The binder covers a largely helical face of the target, a nucleotidyltransferase domain-containing protein from an unclassified Acutalibacter, and reaches across to neighbouring loops. It is a helical minibinder of 91 residues. All structures and outcomes here are computed, and none has been tested experimentally.

Target: MKEGIPMIQIESWAAEFAQKLQKAFGQRLLFLGYQGSYGRGEATDHSDIDIVTVLDQAAPADLDQYRELVRSMPQGELACGFLCGREELAGWPRYDSLGLLLDTKPVVGDLRELLPEFTREDVWEALKIGASGLYHAACHTYLYGGNPGGALAGLGKAAFFCLRFWALCRDGHYYPSKRELAGVLSGRERDLLRLAEARSPEEIQADYALLLDWAGEILKSPPPWEEA

Starting binder: MKEKVEEIKELVRRLREAIEYIEGGEYAKYRALKRDAGYRLVAVARATGHPFLELQAHQISQFLSQSGSGDIEWLKVLLDIAEFYARKLEQ

Backbone model:
């Protein structure tokens, strides 16, 4: 799937967009950044340009103007992402806004000033939410799926997203890409990162056991800092 | 509830069509259909009030906001689960 060079130079594209937004909104522009594959350094020739924009308020007229500005950009049809007002962002569910904070490269402003202060408890809760989704999906596909071996490719992708928060809990450092995670993971966590389609009954059973054991342990365990 | 179930099934079908587009190299068609059907599916699934459909809606919403084309295998799993619960509600 990935093979081509990205359609844009994200840094200069974002700087141009920032200028257009500042001209249109002035001091009302509180934040601009980008995330997704461009934010992780993994973009290809068909990657979306995942933008994060925060205005003081986001009324329908502001949305209309924002849309015109996006459409005026080179490759603007690839642009998508998040537009939000200040107060709506401040009230956003913590597990979603934590991901937003960690994955967004800033261009204008500082997203931390617009969000609540996140704690390691927030990171652990986000991990548990991800682990619950992974656990549920693994059980479901094993029990009721038509192709449990094939489903392991998708479950591996979900595990990757969990592993980013798991490593953050362990190390206090966020590793946004698969390559960076692979450099710091070992044992079960590395095996999870490498999950792919399995066809033999033995491989299928072992891989699902790994998923369920790992996700299950997270769901059953207190946060690591409460061991006293 | 019946109307929401039928809409979920149709939106799943459309997103599976989007997956076929990206697997065939039709990136623009994938992107357009994903954006069109994806958030609609999230909204309908949440509107059912069914806790496991709401869980799937949350997972699909995160996929739509953060995922690139390389994560379609996860989308396949999410769609299979959503359809399963929609069919269970169908009676």
């Amino acid at each position: 799937m990935k093979e081509g060079i990205p359609m844009i130079q994200i840094e200069s594209w974002a700087a141009e967009f920032a200028q257009k937004l500042q001209k249109a909104f002035g001091q009302r522009l509180l934040f601009l950044g980008y995330q997704g594959s461009y934010g992780r350094g993994e973009a290809t020739d068909h990657s979306d340009i995942d933008i994060v924009t925060v205005l003081d308020q986001a009324a329908p007229a502001d949305l209309d103007q924002y849309r015109e500005l996006v459409r005026s950009m080179p490759q603007g049809e690839l642009a998508c992402g998040f537009l939000c007002g200040r107060e709506e962002l401040a009230g956003w569910p913590r597990y979603d806004s934590l991901g937003l904070l960690l994955d967004t490269k800033p261009v204008v402003g500082d997203l931390r000033e617009l969000l609540p202060e996140f704690t390691r408890e927030d990171v652990w809760e986000a991990l548990k939410i991800g682990a619950s989704g992974l656990y549920h999906a693994a059980c479901h596909t094993y029990l009721y799926g038509g192709n449990p071996g094939g489903a392991l490719a998708g479950l591996g992708k979900a595990a990757f997203f969990c592993l980013r928060f798991w490593a953050l809990c362990r190390d206090g450092h966020y590793y946004p890409s698969k390559r960076e995670l692979a450099g710091v993971l070992s044992g079960r966590e590395r095996d999870l990162l490498r999950l792919a389609e399995a066809r033999s009954p033995e491989e299928i059973q072992a891989d699902y056991a790994l998923l369920l054991d790992w996700a299950g342990e997270i769901l059953k365990s207190p946060p690591p800092w409460e061991e006293a | 509830m019946k109307e929401k179930v039928e809409e979920i099934k149709e939106l799943v079908r459309r997103l599976r069509e989007a997956i076929e587009y990206i697997e065939g190299g039709e990136y623009a068609k994938y992107r357009a259909l994903k954006r069109d059907a994806g958030y609609r599916l999230v909204a309908v699934a949440r509107a059912t009030g069914h806790p496991f459909l709401e869980l799937q809606a949350h997972q699909i919403s995160q996929f739509l906001s953060q995922s690139g084309s390389g994560d379609i295998e996860w989308l396949k799993v999410l769609l299979d689960i959503a359809e399963f619960y929609a069919r269970k509600l169908e009676q």

Initially, the binder's second helix presents Arg31, Lys34 and Arg35 to target Asp48, while its third and fourth helices lie against the surface around target His136. Each round mutates the reference, meaning the best design so far.

## Round 1: Y27F and E73I

With Y27F and E73I, predicted affinity decreases relative to the starting design. In the second helix, Phe27 keeps Tyr27's contact with target His46 but loses Met1. In the fourth, Ile73 touches target Ala153, as the glutamate did, and adds Gly154. Binder Gln62 also loses its hydrogen bond to target Asp96. Both mutations remove polar groups, but their effects cannot be separated, and neither is kept.

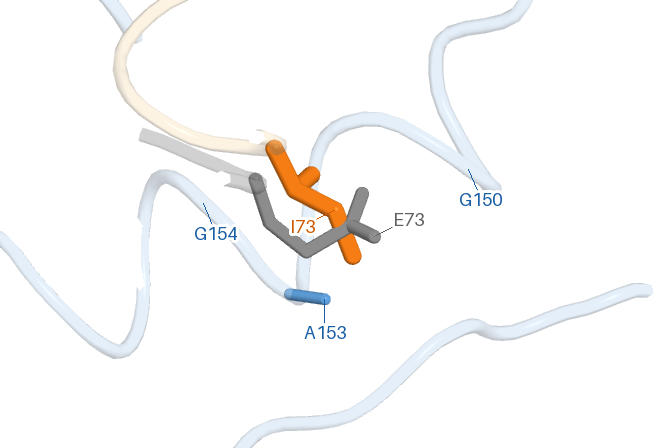
E73I near target Gly150, Ala153 and Gly154, with the old side chain gray, the new one orange and target residues blue. Dashes in these pictures mark polar contacts in a single prediction; the description keeps to bonds found in a majority of the models.

## Round 2: Q56R and W74Y

What Q56R and W74Y do to predicted binding is strengthen it. Gln56, in the third helix, only grazed target His136, whereas the longer arginine hydrogen-bonds to it and to the Gly133 backbone. In the fourth helix, Tyr74 retains tryptophan's contacts with target Gly154 and Ala158, trading Ala137 for Lys157 and Phe161. Binder Gln59 also gains a hydrogen bond to Gly133. Either mutation could be responsible, and both enter the reference.

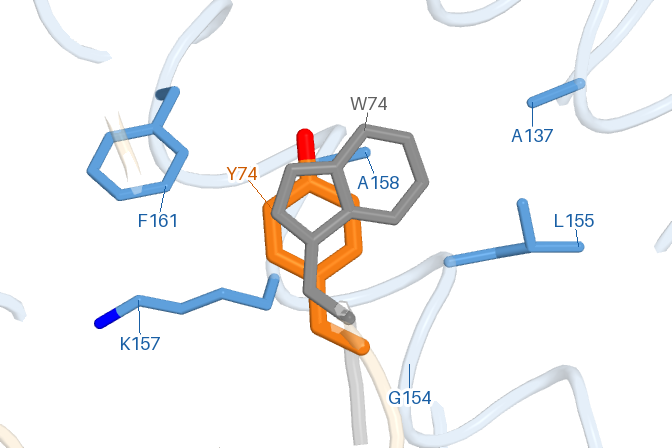
W74Y among target Ala137, Gly154, Lys157, Ala158 and Phe161.

## Round 3: A86V

Here's the takeaway for A86V: predicted binding deteriorates sharply. Ala86, in the fourth helix, has no consistent target contact, yet the valine variant cannot be placed reliably on the target. Contacts don't explain this, though a branched side chain might disturb the binder's own helical packing. Alanine stays.

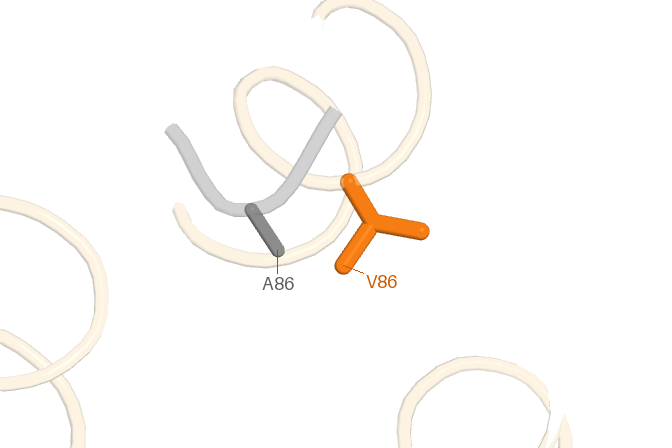
A86V, with no target residue close enough to draw.

## Round 4: E26Y and Y27L

Against the target, E26Y and Y27L make for a worse predicted binder. Loop position 26 stays off the interface with either side chain, and Leu27 rests against target His46 as tyrosine did. Binder Arg31 gains contacts, while Leu55 loses target His136. These shifts offer no clear cause, and the pair is dropped.

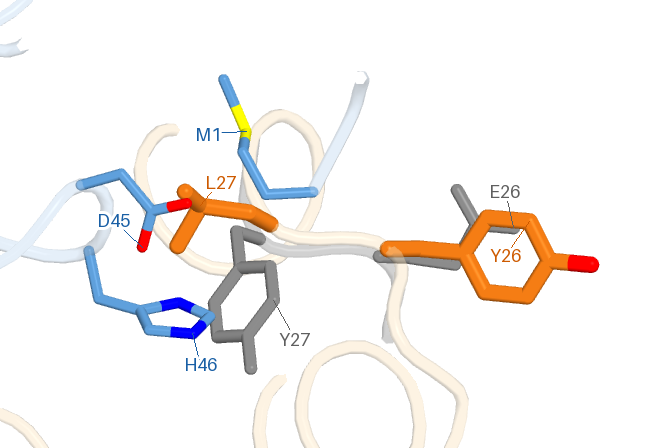
E26Y and Y27L near target Met1, Asp45 and His46.

## Round 5: R35D and R56M

Following R35D and R56M, predicted affinity falls steeply, and no dependable binding pose remains. Binder Arg35 formed a salt bridge with target Asp48 and hydrogen bonds to the Glu77 and Leu78 backbone. Aspartate would bring a repelling charge to that site, while methionine cannot replace Arg56's hydrogen bonds. Both losses plausibly matter, and the reference keeps its arginines.

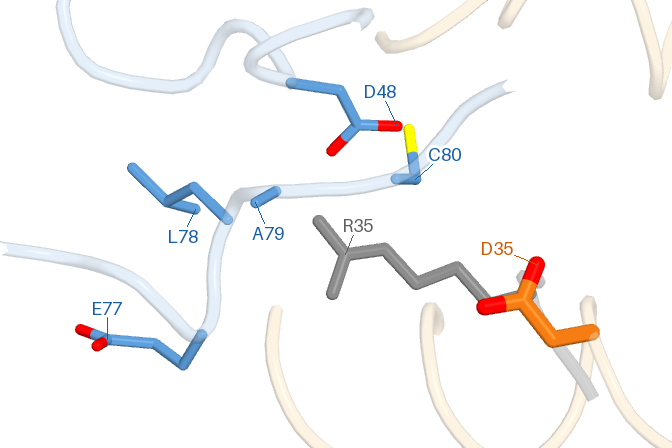
R35D beside target Asp48, Glu77, Leu78, Ala79 and Cys80.

## Round 6: Y85H

Y85H leaves predicted binding essentially as it is. In the fourth helix, histidine still lies against target His136 but lacks tyrosine's hydrogen bond to it, and binder Glu73 loses touch with target Ala153. Ring contact may matter more here than the hydrogen bond. With nothing gained, Tyr85 stays.

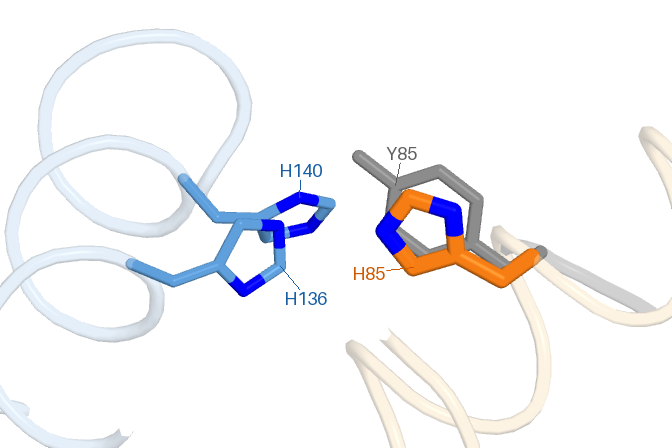
Y85H beside target His136 and His140.

## Round 7: H58I

The takeaway for H58I is that modelled binding deteriorates badly. His58, in the third helix, hydrogen-bonds to target Tyr95 and nestles against Tyr95 and Ile129. Isoleucine has neither a flat ring nor polar side-chain atoms, which may be why the variant finds no convincing pose. His58 is retained.

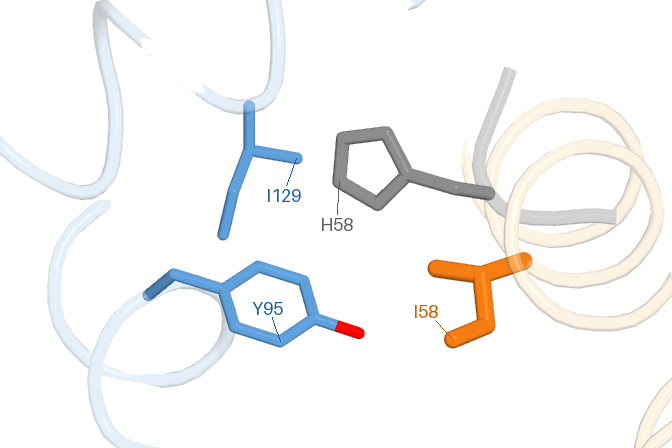
H58I next to target Tyr95 and Ile129.

## Round 8: R56M

On its own, R56M makes for a worse binder in the prediction. Methionine only brushes target His136, losing arginine's hydrogen bonds to that residue and the Gly133 backbone. Binder Gln59's bond to Gly133 disappears too. Arg56 stays, apparently valuable for its polar tip. The milder loss than in round 5 suggests that R35D did additional damage there.

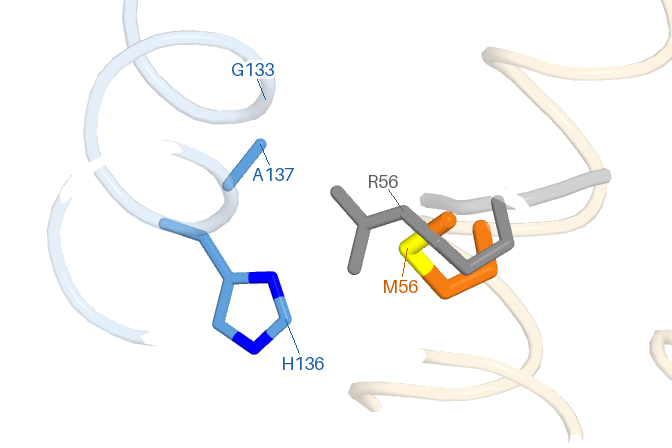
R56M near target Gly133, His136 and Ala137.

## Round 9: Q66D

Predicted affinity following Q66D increases greatly over the reference. Gln66, in the loop between the third and fourth helices, simply leaned on target Phe161. Aspartate keeps that contact, forms salt bridges with target Arg40, Lys157 and Arg164, and adds a backbone hydrogen bond with Lys157. Placing a carboxylate within this positive cluster very likely explains the gain. Asp66 joins Arg56 and Tyr74 in the reference.

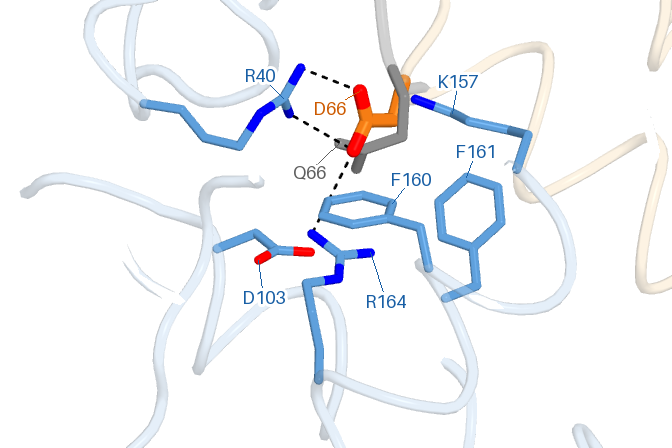
Q66D with target Arg40, Lys157, Phe161 and Arg164.

## Round 10: F52Y and D66E

What F52Y and D66E do to computed binding is weaken it. In the third helix, Tyr52 contacts target His136 just as phenylalanine did. Glu66 still pairs with target Arg40 and Arg164 but loses both the salt bridge and the backbone hydrogen bond with Lys157. Its extra length may fit the cluster poorly, although F52Y could contribute. Neither is kept.

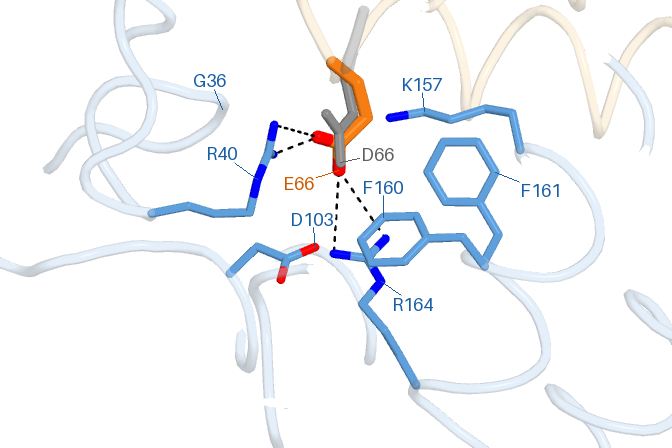
D66E facing target Arg40, Lys157, Phe161 and Arg164.

## Round 11: F84Y

Here's the takeaway for F84Y: predicted binding holds steady. Either ring sits against target His140 from the fourth helix, and the added hydroxyl finds no hydrogen-bond partner on the target. Binder Arg31 loses contact with target Leu78, and Arg35 its bond to the Glu77 backbone, at no evident cost. Phe84 remains.

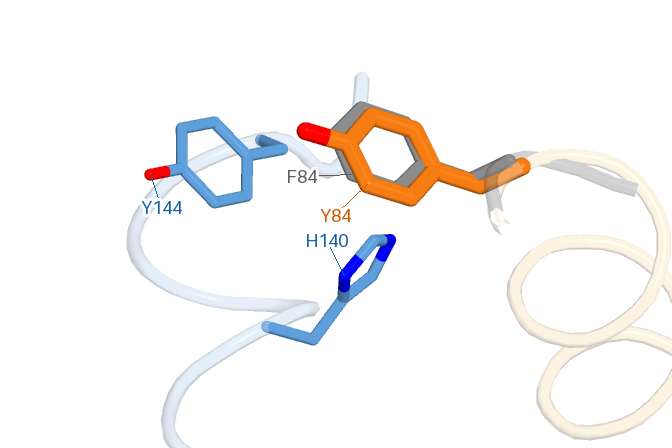
F84Y beside target His140 and Tyr144.

## Round 12: Y27R and D66M

Together, Y27R and D66M make for a far worse predicted binder. Arg27 gains a hydrogen bond to target His46 but gives up Met1. Neutral Met66 keeps only the contact with target Phe161, and binder Arg35 loses its salt bridge to target Asp48. Given round 9, the missing charge at position 66 is the likeliest cause, though it isn't isolated here. Both are discarded.

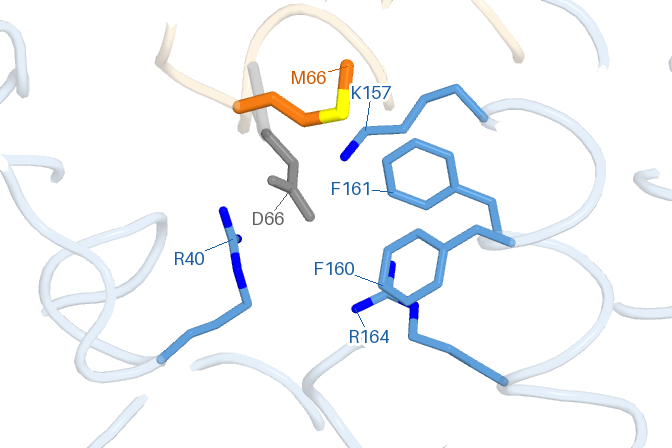
D66M among target Arg40, Lys157, Phe161 and Arg164.

## Round 13: I22W

With I22W, expected affinity decreases against the reference. Ile22, in the first helix, makes only a glancing contact with target Met1, and tryptophan makes no lasting one. So small a change explains little, although the bulky ring might crowd the binder itself. Ile22 stays.

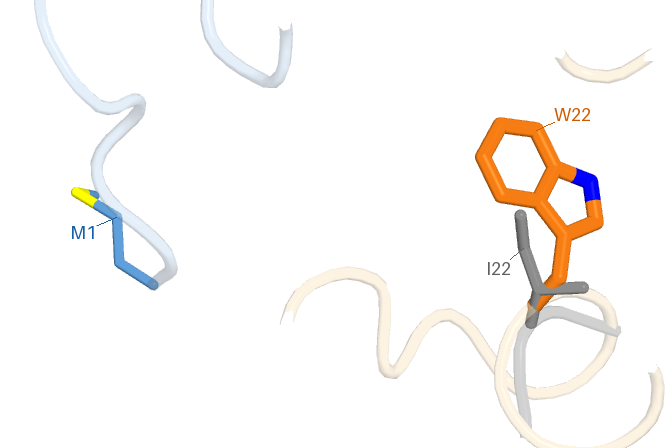
I22W near target Met1.

## Round 14: Q62N and S69E

Q62N and S69E weaken predicted binding severely, leaving the pose uncertain. Gln62, in the third helix, rested on target Phe161, while loop residue Ser69 skimmed target Met1 and Glu3. The shorter asparagine might fall short of Phe161, and glutamate might be repelled by Glu3. Neither explanation is tested separately, and the pair is dropped.

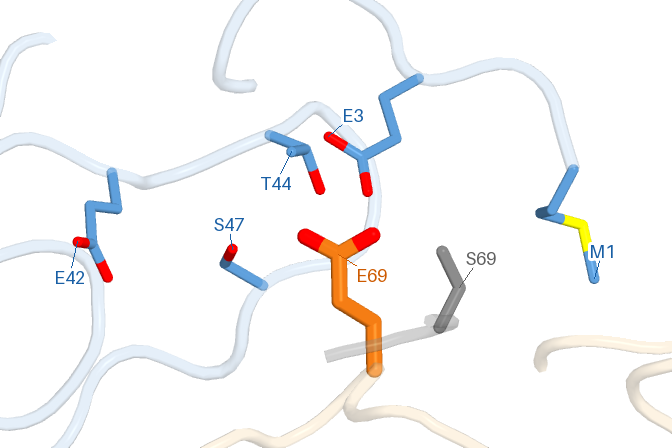
S69E, laid onto the earlier design's pose, near target Met1, Glu3, Glu42, Thr44 and Ser47.

## Round 15: R31N and F84Y

For R31N with F84Y, modelled binding holds about steady. Asn31 gives up arginine's salt bridge to target Asp48 and its contact with Leu78, but hydrogen-bonds to Asp48 and the His46 backbone. Tyr84 again lies against target His140. Since F84Y alone was neutral, the new hydrogen bonds probably compensate at position 31. The reference is unchanged.

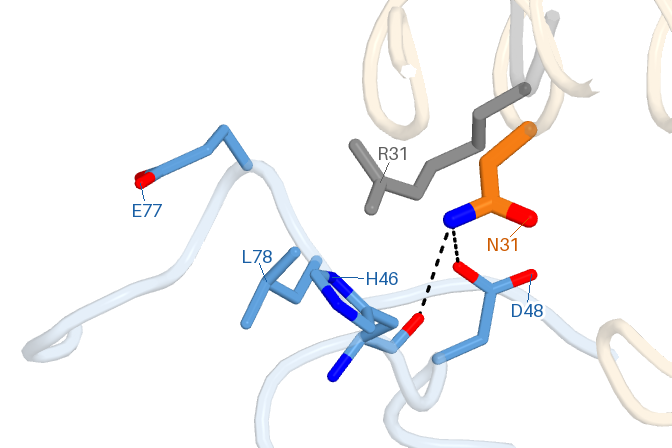
R31N beside target His46, Asp48, Glu77 and Leu78.

## What the target wants

The best design comes from round 9 and carries Q56R, Q66D and W74Y. It is predicted to bind far better than the start, with a confidently modelled interface.

Final binder: MKEKVEEIKELVRRLREAIEYIEGGEYAKYRALKRDAGYRLVAVARATGHPFLELRAHQISQFLSDSGSGDIEYLKVLLDIAEFYARKLEQ

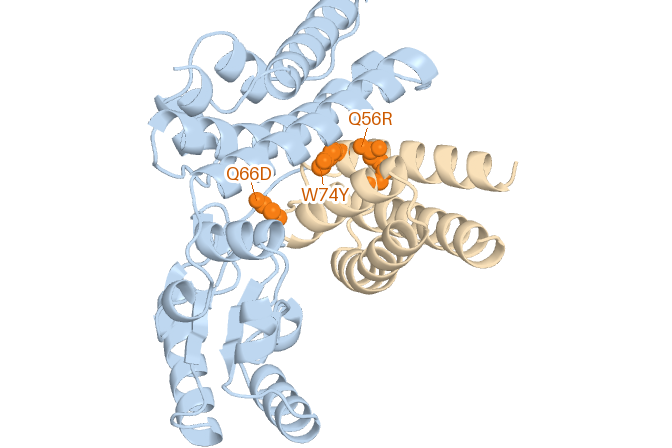
The final complex, with the target pale blue, the binder pale orange and side chains that differ from the start as orange spheres.

The predictions most clearly favor a short acidic side chain at binder position 66, facing target Arg40, Lys157 and Arg164. They also favor arginine at 56, hydrogen-bonding to target Gly133 and His136, and histidine at 58, against target Tyr95. Around target Asp48, the favored arrangement keeps binder Lys34 and Arg35 positive, while position 31 tolerates a neutral hydrogen-bond donor.

Binder rings at 52, 84 and 85 cover target His136 and His140, with some latitude at 84 and 85. Tyr74 lies against target Lys157 and Phe161, though its own contribution is never isolated.

The predictions argue against isoleucine at 58, methionine at 56, and extra bulk at 22 or 86, even though those last positions lie at or beyond the interface's edge. On the weaker evidence of paired mutations, they also discourage acid at 35 or 69, shortening Gln62, replacing Tyr27, and lengthening or neutralizing Asp66.